Editing a minibinder against a fatty acyl-CoA reductase

A lysine places a positive charge amid the hydrophobic helix residues of this site on fatty acyl-CoA reductase from Oryzinae. The starting minibinder lays a helix across that surface and pairs a strand with a neighbouring target strand.

Target: MEPGSIAERFRDRSILITGSTGFLAKMLVEKILRIQPDVRKLYLLVRAPDAAAAKERLLTEVVGKGLFDVLREQHGASFHSFIKEKVCPLPGDITHQNFGLGNSEILRLSQDVDIIVNGAATTNFMERYDVALVTNTAAVIHLCQFAKQSDNLKMLLHVSTGEAYHKHKVLETALST

Starting binder: MKKKKFVYIPPRIVVDDDDDDDDDDDVDEKFVRAVVDILIEIIAVGLKLSERTGDVIVVIVNATLIRRKGKNQ

Here is the predicted structure of the unmutated complex.
């Protein structure tokens, strides 16, 4: 698929992204917004107690860093209104059913989302092994439940990352079997 | 009731860092940028396939950075 055709595929799409404060999710958000400003909505699941806290995390941890300097330059004075229009932080937690969102909110989300990107599996390498494994399993279960009720869903992308280190291969093999 | 058909595509992304540069921060950013570029392409292909088939395309990706500190030994 050629570059111009790639960007066109993102036009008018609604995308749910988890793991939204991780490096992968931040870079993905920036790239989507840069290659296709006419994306409809990026829903960013952000661990936060409420909508105001989720917005604060979005503004400080995701868009408030140098990663978004190109977008700031391109949009100039319109940058903040562009982010406000295109990016919707959701105060939730992928480890909870319905992500901890209210029933009406999860229903509206399920009716709008075209694409789910699970970036929450990109865990902190320093995290305890057994805790990371349990968290990733629960997140997958809840995402699959949401995907099954999402009538307009086209695609679910589950991403995991990790440093390959020869000593870690034994553990990875045992888990994958 | 349910009309969705889920198609699984399990690609594996391996990024090989051949450079023995000691700047680990640059390696992490380079790795993540490479993964993101590939994910954008995967999403575009998956959307095209979903529109042609009517199926929900499920892609399960493992992205692995291989660091070869002993490459120059």
């Amino acid at each position: 698929m050629e570059p111009g055709s790639i960007a066109e595929r993102f036009r008018d799409r609604s995308i749910l992204i988890t793991g939204s404060t991780g490096f992968l999710a931040k870079m993905l958000v920036e790239k989507i917004l840069r290659i296709q400003p006419d994306v409809r909505k990026l829903y960013l699941l952000v661990r936060a107690p409420d909508a105001a806290a989720a917005k604060e995390r979005l503004l400080t941890e995701v868009v408030g860093k140098g990663l978004f300097d190109v977008l700031r330059e391109q949009h100039g004075a319109s940058f903040h209104s562009f982010i406000k229009e295109k990016v919707c932080p959701l105060p939730g937690d992928i480890t909870h059913q319905n992500f901890g969102l209210g029933n009406s909110e999860i229903l509206r989300l399920s009716q709008d989302v075209d694409i789910i990107v699970n970036g929450a599996a990109t865990t902190n390498f320093m995290e305890r092994y057994d805790v990371a494994l349990v968290t990733n399993t629960a997140a997958v279960i809840h995402l699959c439940q949401f995907a099954k009720q999402s009538d307009n869903l086209k695609m679910l992308l589950h991403v995991s990352t990790g440093e390959a280190y020869h000593k870690h291969k034994v553990l990875e093999t045992a888990l994958s079997t | 009731m349910k009309k969705k058909k889920f198609v699984y595509i399990p690609p594996r992304i391996v990024v090989d860092d051949d450079d023995d540069d000691d700047d680990d921060d640059d390696v992490d950013e380079k790795f993540v940028r490479a993964v993101v570029d590939i994910l954008i392409e995967i999403i575009a292909v998956g959307l095209k396939l979903s529109e042609r088939t009517g199926d929900v395309i499920v892609v399960i990706v493992n992205a692995t950075l291989i660091r070869r500190k002993g490459k120059n030994q």

All structures and binding effects here are computed predictions, not laboratory measurements. Each mutant is made from the baseline, the best design so far. Edited residues are the binder's; the residues they touch are the target's.

1. Methionine 1 goes to asparagine, valine 32 to leucine and isoleucine 60 to histidine. The methionine has no lasting contact, the valine touches Phe23, Leu24 and Met27, and the isoleucine His158. Carrying these edits, the binder is essentially unchanged in predicted binding, so the baseline stays. Binder His60 adds His168 and a hydrogen bond to Ser160, perhaps offset by a lost backbone bond to that serine.

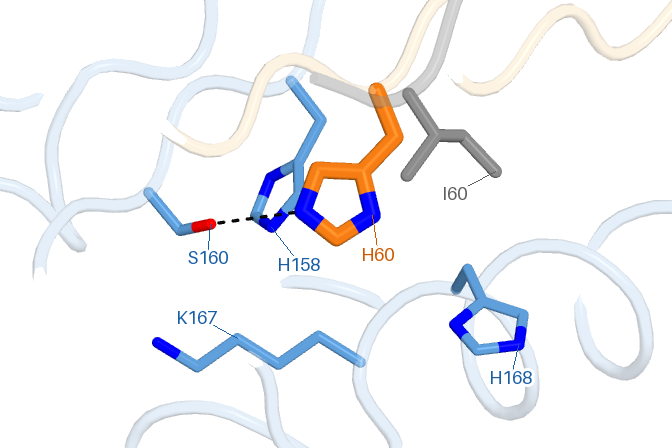
Isoleucine 60 (gray, old) to histidine (orange, new), with target His158, Ser160 and His168 in blue. Throughout, dashed lines are the polar contacts of just the one model drawn; only those that persist from model to model count as bonds in the text.

2. Valine 32 goes to leucine, glycine 46 to lysine and lysine 48 to glutamate. The valine sits against Met27, the glycine grazes Met155, and the lysine lies near like-charged Arg9. Computed affinity turns out about the same. Binder Glu48 forms a salt bridge with Arg9 and Lys46 reaches Met155, without evident net benefit.

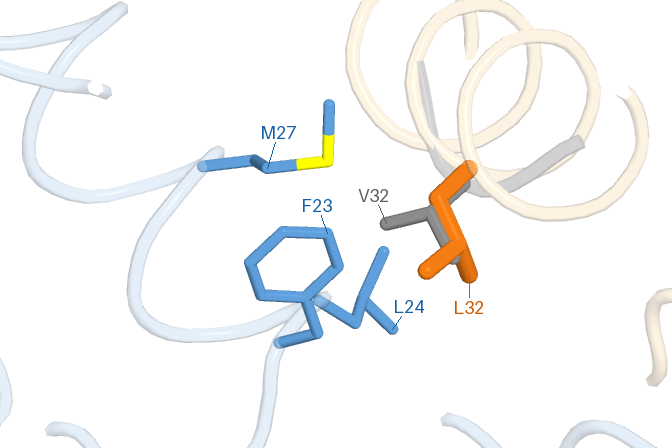
Valine 32 to leucine, beside target Phe23, Leu24 and Met27.

3. Valine 32 goes to isoleucine, as does alanine 44, which touches Met1, Ile6 and Arg9. This mutant is expected to bind about as tightly as the baseline. Binder Ile32 loses Phe23, while Ile44 meets Arg9 and Phe10. Both positions seem to tolerate extra bulk.

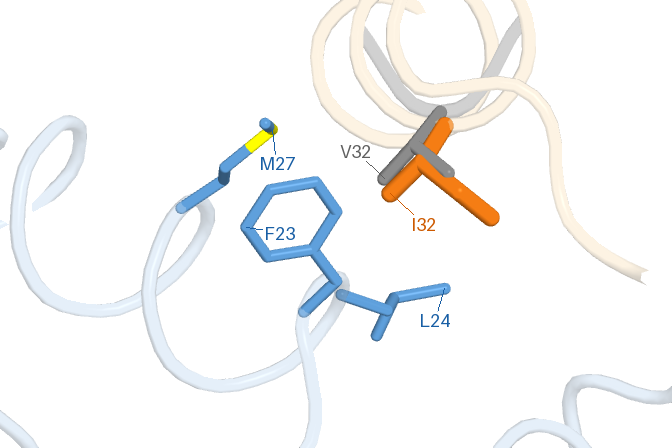
Valine 32 to isoleucine, beside target Phe23, Leu24 and Met27.

4. Lysine 4 goes to asparagine, and valines 35 and 61 to tryptophan. The lysine hydrogen-bonds to the backbone around Lys148, valine 35 touches Leu24, and valine 61 pairs with His158 and Ser160. In this binder, the edits do not appreciably alter modelled binding. The lysine's bonds vanish, but the tryptophans keep the Leu24 contact and strand pairing, suggesting room at both positions.

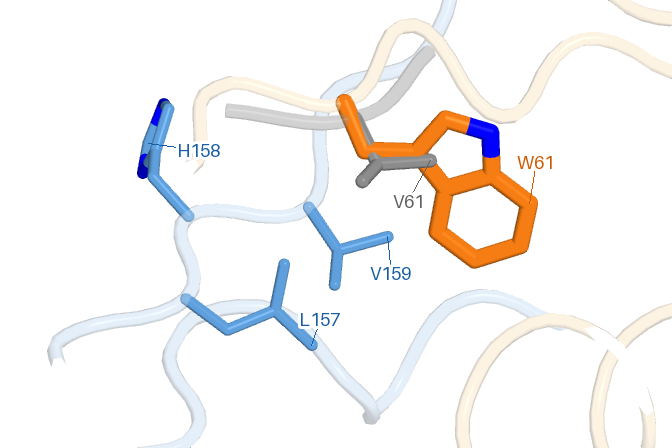
Valine 61 to tryptophan, beside target Leu157, His158 and Val159.

5. Lysine 4 goes to leucine, isoleucine 43 to arginine and isoleucine 57 to methionine. The lysine rests on Asp151, isoleucine 43 touches Phe10, Met155 and Leu157, and isoleucine 57 makes only backbone bonds. Carrying these edits, the binder is improved in predicted binding and becomes the baseline. Binder Leu4 finds Leu175, Met57 adds Met155, and Arg43 adds Ile32 and a hydrogen bond to Gln36. Extra hydrophobic contact may help, though no edit is isolated.

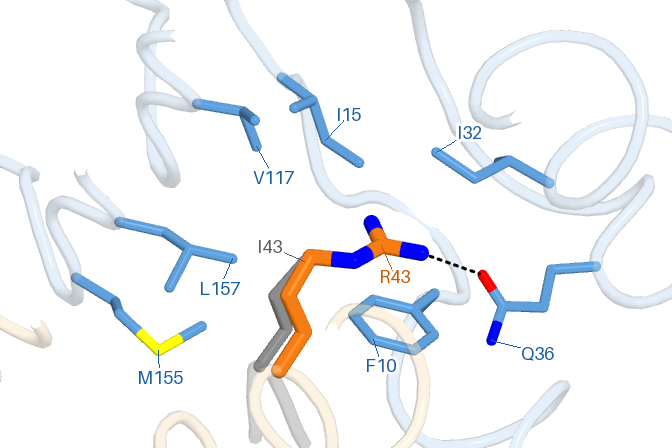
Isoleucine 43 to arginine, among target Phe10, Ile32, Gln36, Met155 and Leu157.

6. Aspartate 37, salt-bridged to Lys31, goes to glutamine, and arginine 67, near Arg128, to threonine. Predicted affinity turns out far lower. Binder Gln37 keeps only a hydrogen bond to Lys31, and Thr67 has no partner. Since removing a repulsion should cost little, the lost charge pair is the likelier cause.

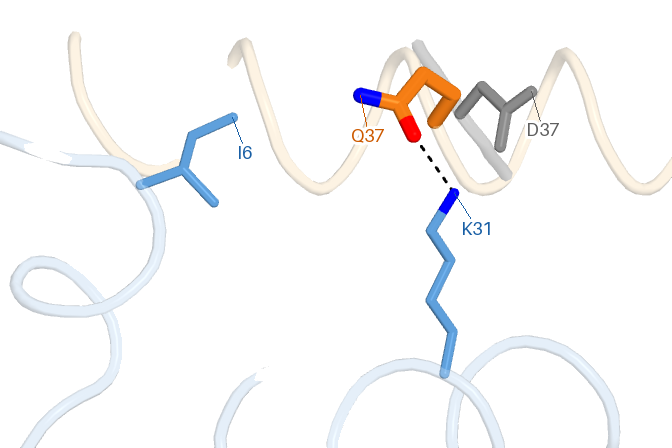
Aspartate 37 to glutamine, with target Ile6 and Lys31.

7. Aspartate 37 goes to tyrosine and glutamate 51 to serine; the acids pair with Lys31 and Arg13, respectively. Following these edits, the binder is expected to bind much less tightly. Neither replacement holds a contact, and the pose shifts, suggesting that the salt bridges help position the helix.

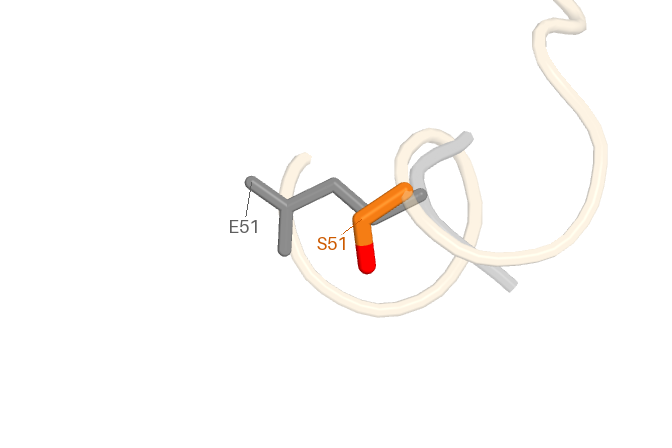
Glutamate 51 to serine, with the old binder laid onto the new pose.

8. Leucine 4 goes to glutamate, arginine 33 to glutamine and valine 35 to isoleucine. The old residues touch Leu175, Met27 and Leu24, respectively. In this binder, the edits sharply reduce predicted binding. No reliable placement emerges, so contacts cannot explain the result.

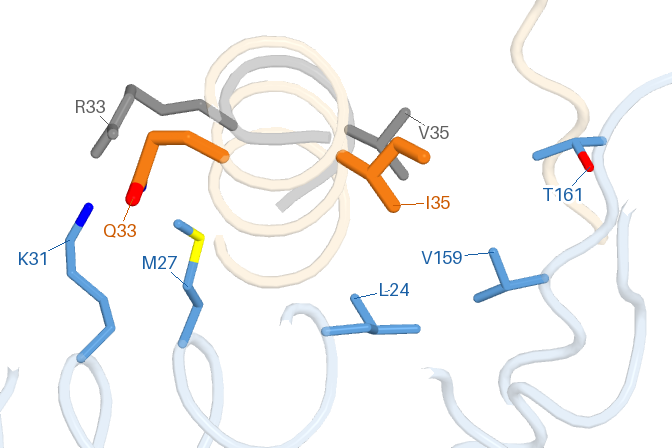
Valine 35 to isoleucine and arginine 33 to glutamine, with target Leu24, Met27 and Lys31.

9. Valine 35 goes to methionine, leucine 39 to tyrosine and alanine 44 to leucine. The valine touches Leu24, the leucine Leu157 and Val159, and the alanine skims Ile6, Arg9 and Phe10. Carrying these edits, the binder is impaired in modelled binding. Binder Leu44 gains packing, but Met35 only brushes Leu24 and Tyr39 trades Val159 for Leu28. A bulky, polar-tipped ring may fit this hydrophobic patch poorly.

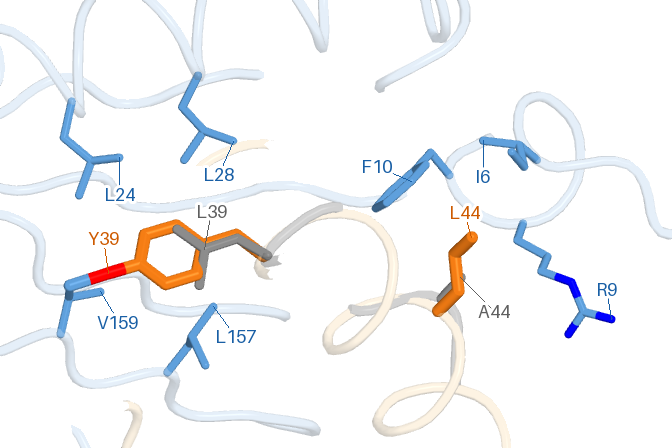
Leucine 39 to tyrosine and alanine 44 to leucine, with target Ile6, Phe10, Leu28 and Leu157.

10. Aspartate 25, against Met126, goes to isoleucine, and glutamate 29, against Phe23, to lysine. Computed affinity turns out far lower. Binder Ile25 leaves Met126, while Lys29 keeps Phe23. These small contact changes hardly explain the drop; the shift toward positive charge might contribute.

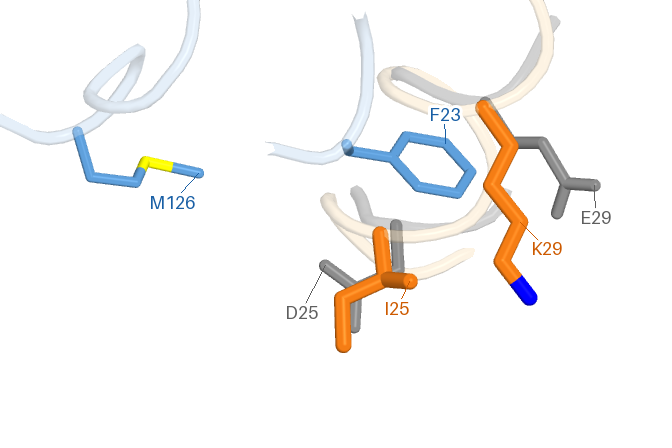
Glutamate 29 to lysine and aspartate 25 to isoleucine, with target Phe23 and Met126.

11. Phenylalanine 6 and aspartate 28 go to serine, and leucine 47 to phenylalanine. The old ring touches Glu172 and Leu175, the aspartate Phe125, and the leucine Arg9, Phe10 and Lys154. This mutant is expected to bind less tightly. Both serines largely disengage, while binder Phe47 meets Arg13, Ile115 and Lys154. Lost packing around Leu175 is one plausible cause.

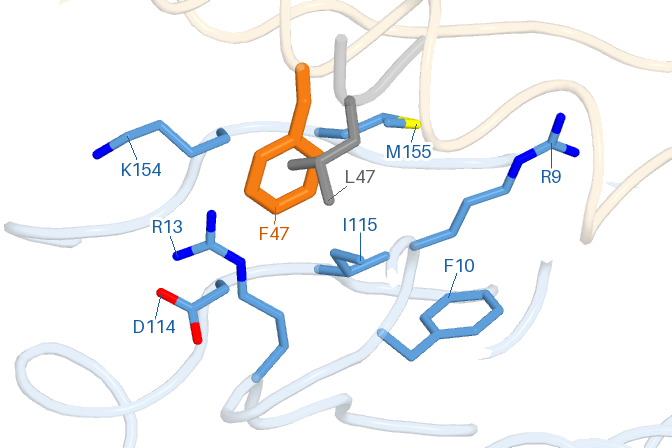
Leucine 47 to phenylalanine, among target Arg9, Arg13, Ile115 and Lys154.

12. Arginine 43, bonded to Gln36, goes to methionine, and leucine 47, against Arg9, Phe10 and Lys154, to tryptophan. In this binder, the edits scarcely alter predicted binding. Binder Met43 keeps Phe10, Met155 and Leu157, and Trp47 reaches Arg13 and Asp114. The Gln36 bond appears dispensable, and a ring at position 47 acceptable.

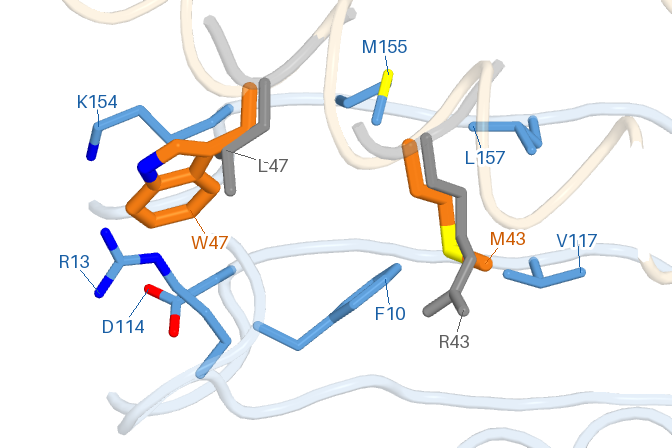
Arginine 43 to methionine and leucine 47 to tryptophan, with target Phe10, Arg13, Asp114 and Met155.

13. Aspartate 28, against Phe125, goes to valine, and lysine 48, against Arg9, to tryptophan. Carrying these edits, the binder roughly matches the baseline in modelled binding. Binder Val28 takes over Met126 from binder Asp25, and Trp48 finds no lasting partner, so neither old side chain seems essential.

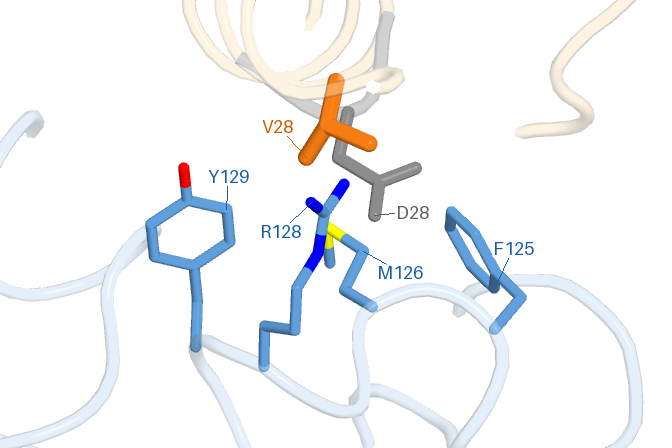
Aspartate 28 to valine, beside target Phe125 and Met126.

14. Glycine 46, grazing Met155, goes to tryptophan, and valine 61, paired with His158 and Ser160, to asparagine. Predicted affinity turns out far lower. The binder's placement is too uncertain to read contacts. Tryptophan may crowd the helix where flexible lysine fits, or asparagine, a poor strand former, may loosen the pairing.

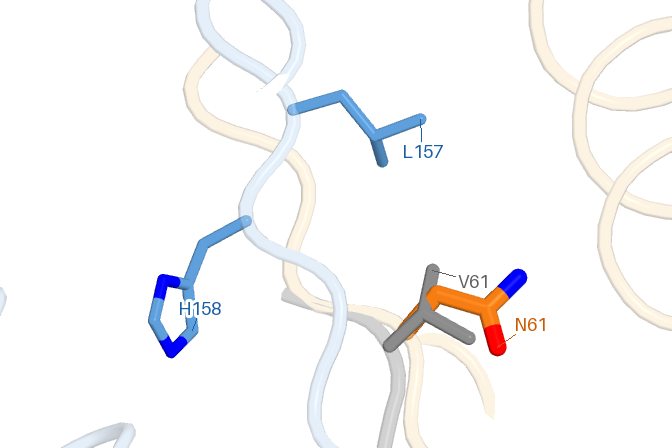
Valine 61 to asparagine, with target Leu157 and His158.

15. Valine 35, against Leu24, goes to leucine, and arginine 43, bonded to Gln36, returns to isoleucine. Following these edits, the binder is expected to bind more tightly and becomes the baseline. Binder Leu35 and Leu39 now both touch Leu24, and Ile43 holds Phe10, Met155 and Leu157. Fuller packing, removal of a charge from hydrophobic surroundings, or both may account for the gain.

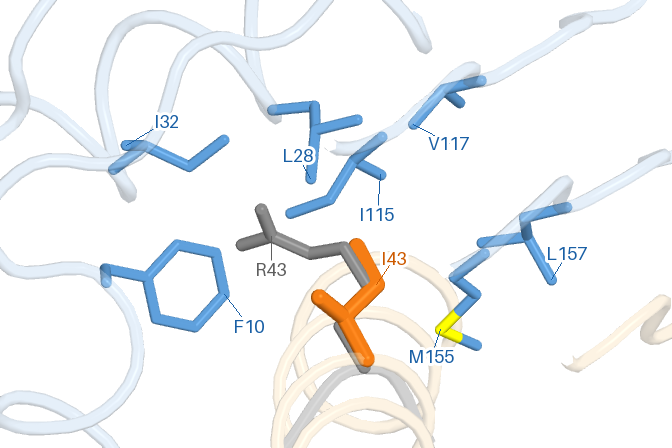
Arginine 43 to isoleucine, among target Phe10, Met155 and Leu157.

16. Valine 32 goes to asparagine, lysine 48 to glutamate and isoleucine 60 to histidine. Their old contacts include Phe23 and Phe125, Arg9, and His158, respectively. In this binder, the edits leave computed binding about level. Binder Glu48 salt-bridges Arg9 and His60 bonds to Ser160, while Asn32 loses both phenylalanines. The new polar bonds may do little more than replace bonds to water.

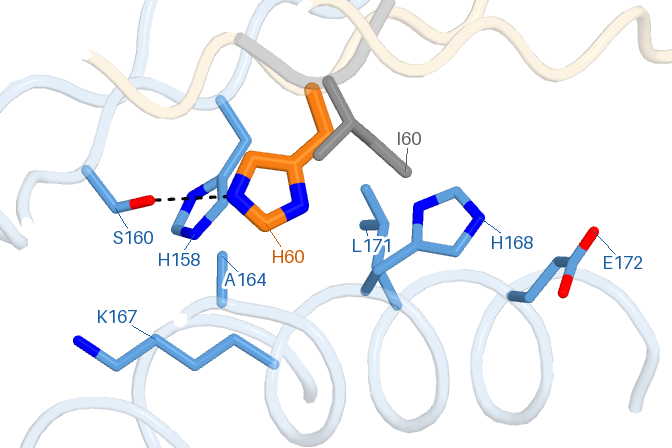
Isoleucine 60 to histidine, beside target His158, Ser160 and Lys167.

The best design is mutant 15, predicted to bind far better than the start, with a confidently modelled interface. It carries lysine 4 to leucine, valine 35 to leucine and isoleucine 57 to methionine.

Final binder: MKKLKFVYIPPRIVVDDDDDDDDDDDVDEKFVRALVDILIEIIAVGLKLSERTGDVMVVIVNATLIRRKGKNQ

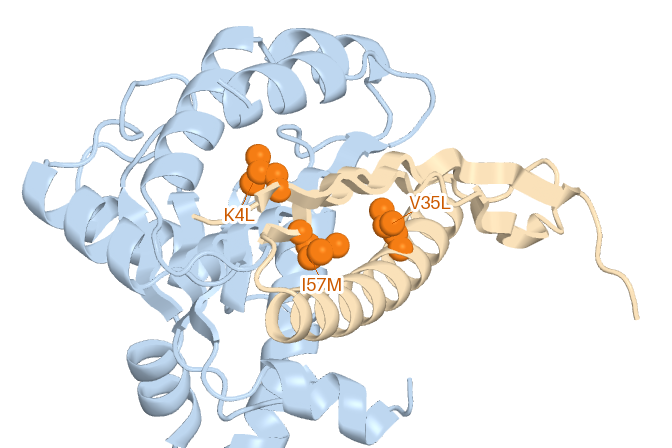
The final complex, with the target pale blue, the binder pale orange and side chains that differ from the start as orange spheres.

The predictions favor a binder helix with an aliphatic face, Leu35, Val36, Leu39, Ile40 and Ile43, covering target Phe10, Leu24, Leu28, Met155 and Leu157. They favor acids alongside it, binder Asp37 for target Lys31 and binder Glu51 for target Arg9 and Arg13. Binder residues 57 to 63 supply backbone pairing, best kept with strand-compatible side chains, and hydrophobic binder Leu4 and Phe6 cover target Leu175. Binder positions 32, 48 and 60 accept some variety.

The predictions disfavor mutants that remove the binder's acid at 37 or the pair at 25 and 29. Glutamate at 4, serine at 6, tyrosine at 39, tryptophan at 46 and asparagine at 61 also look best avoided, although each is seen only alongside other edits.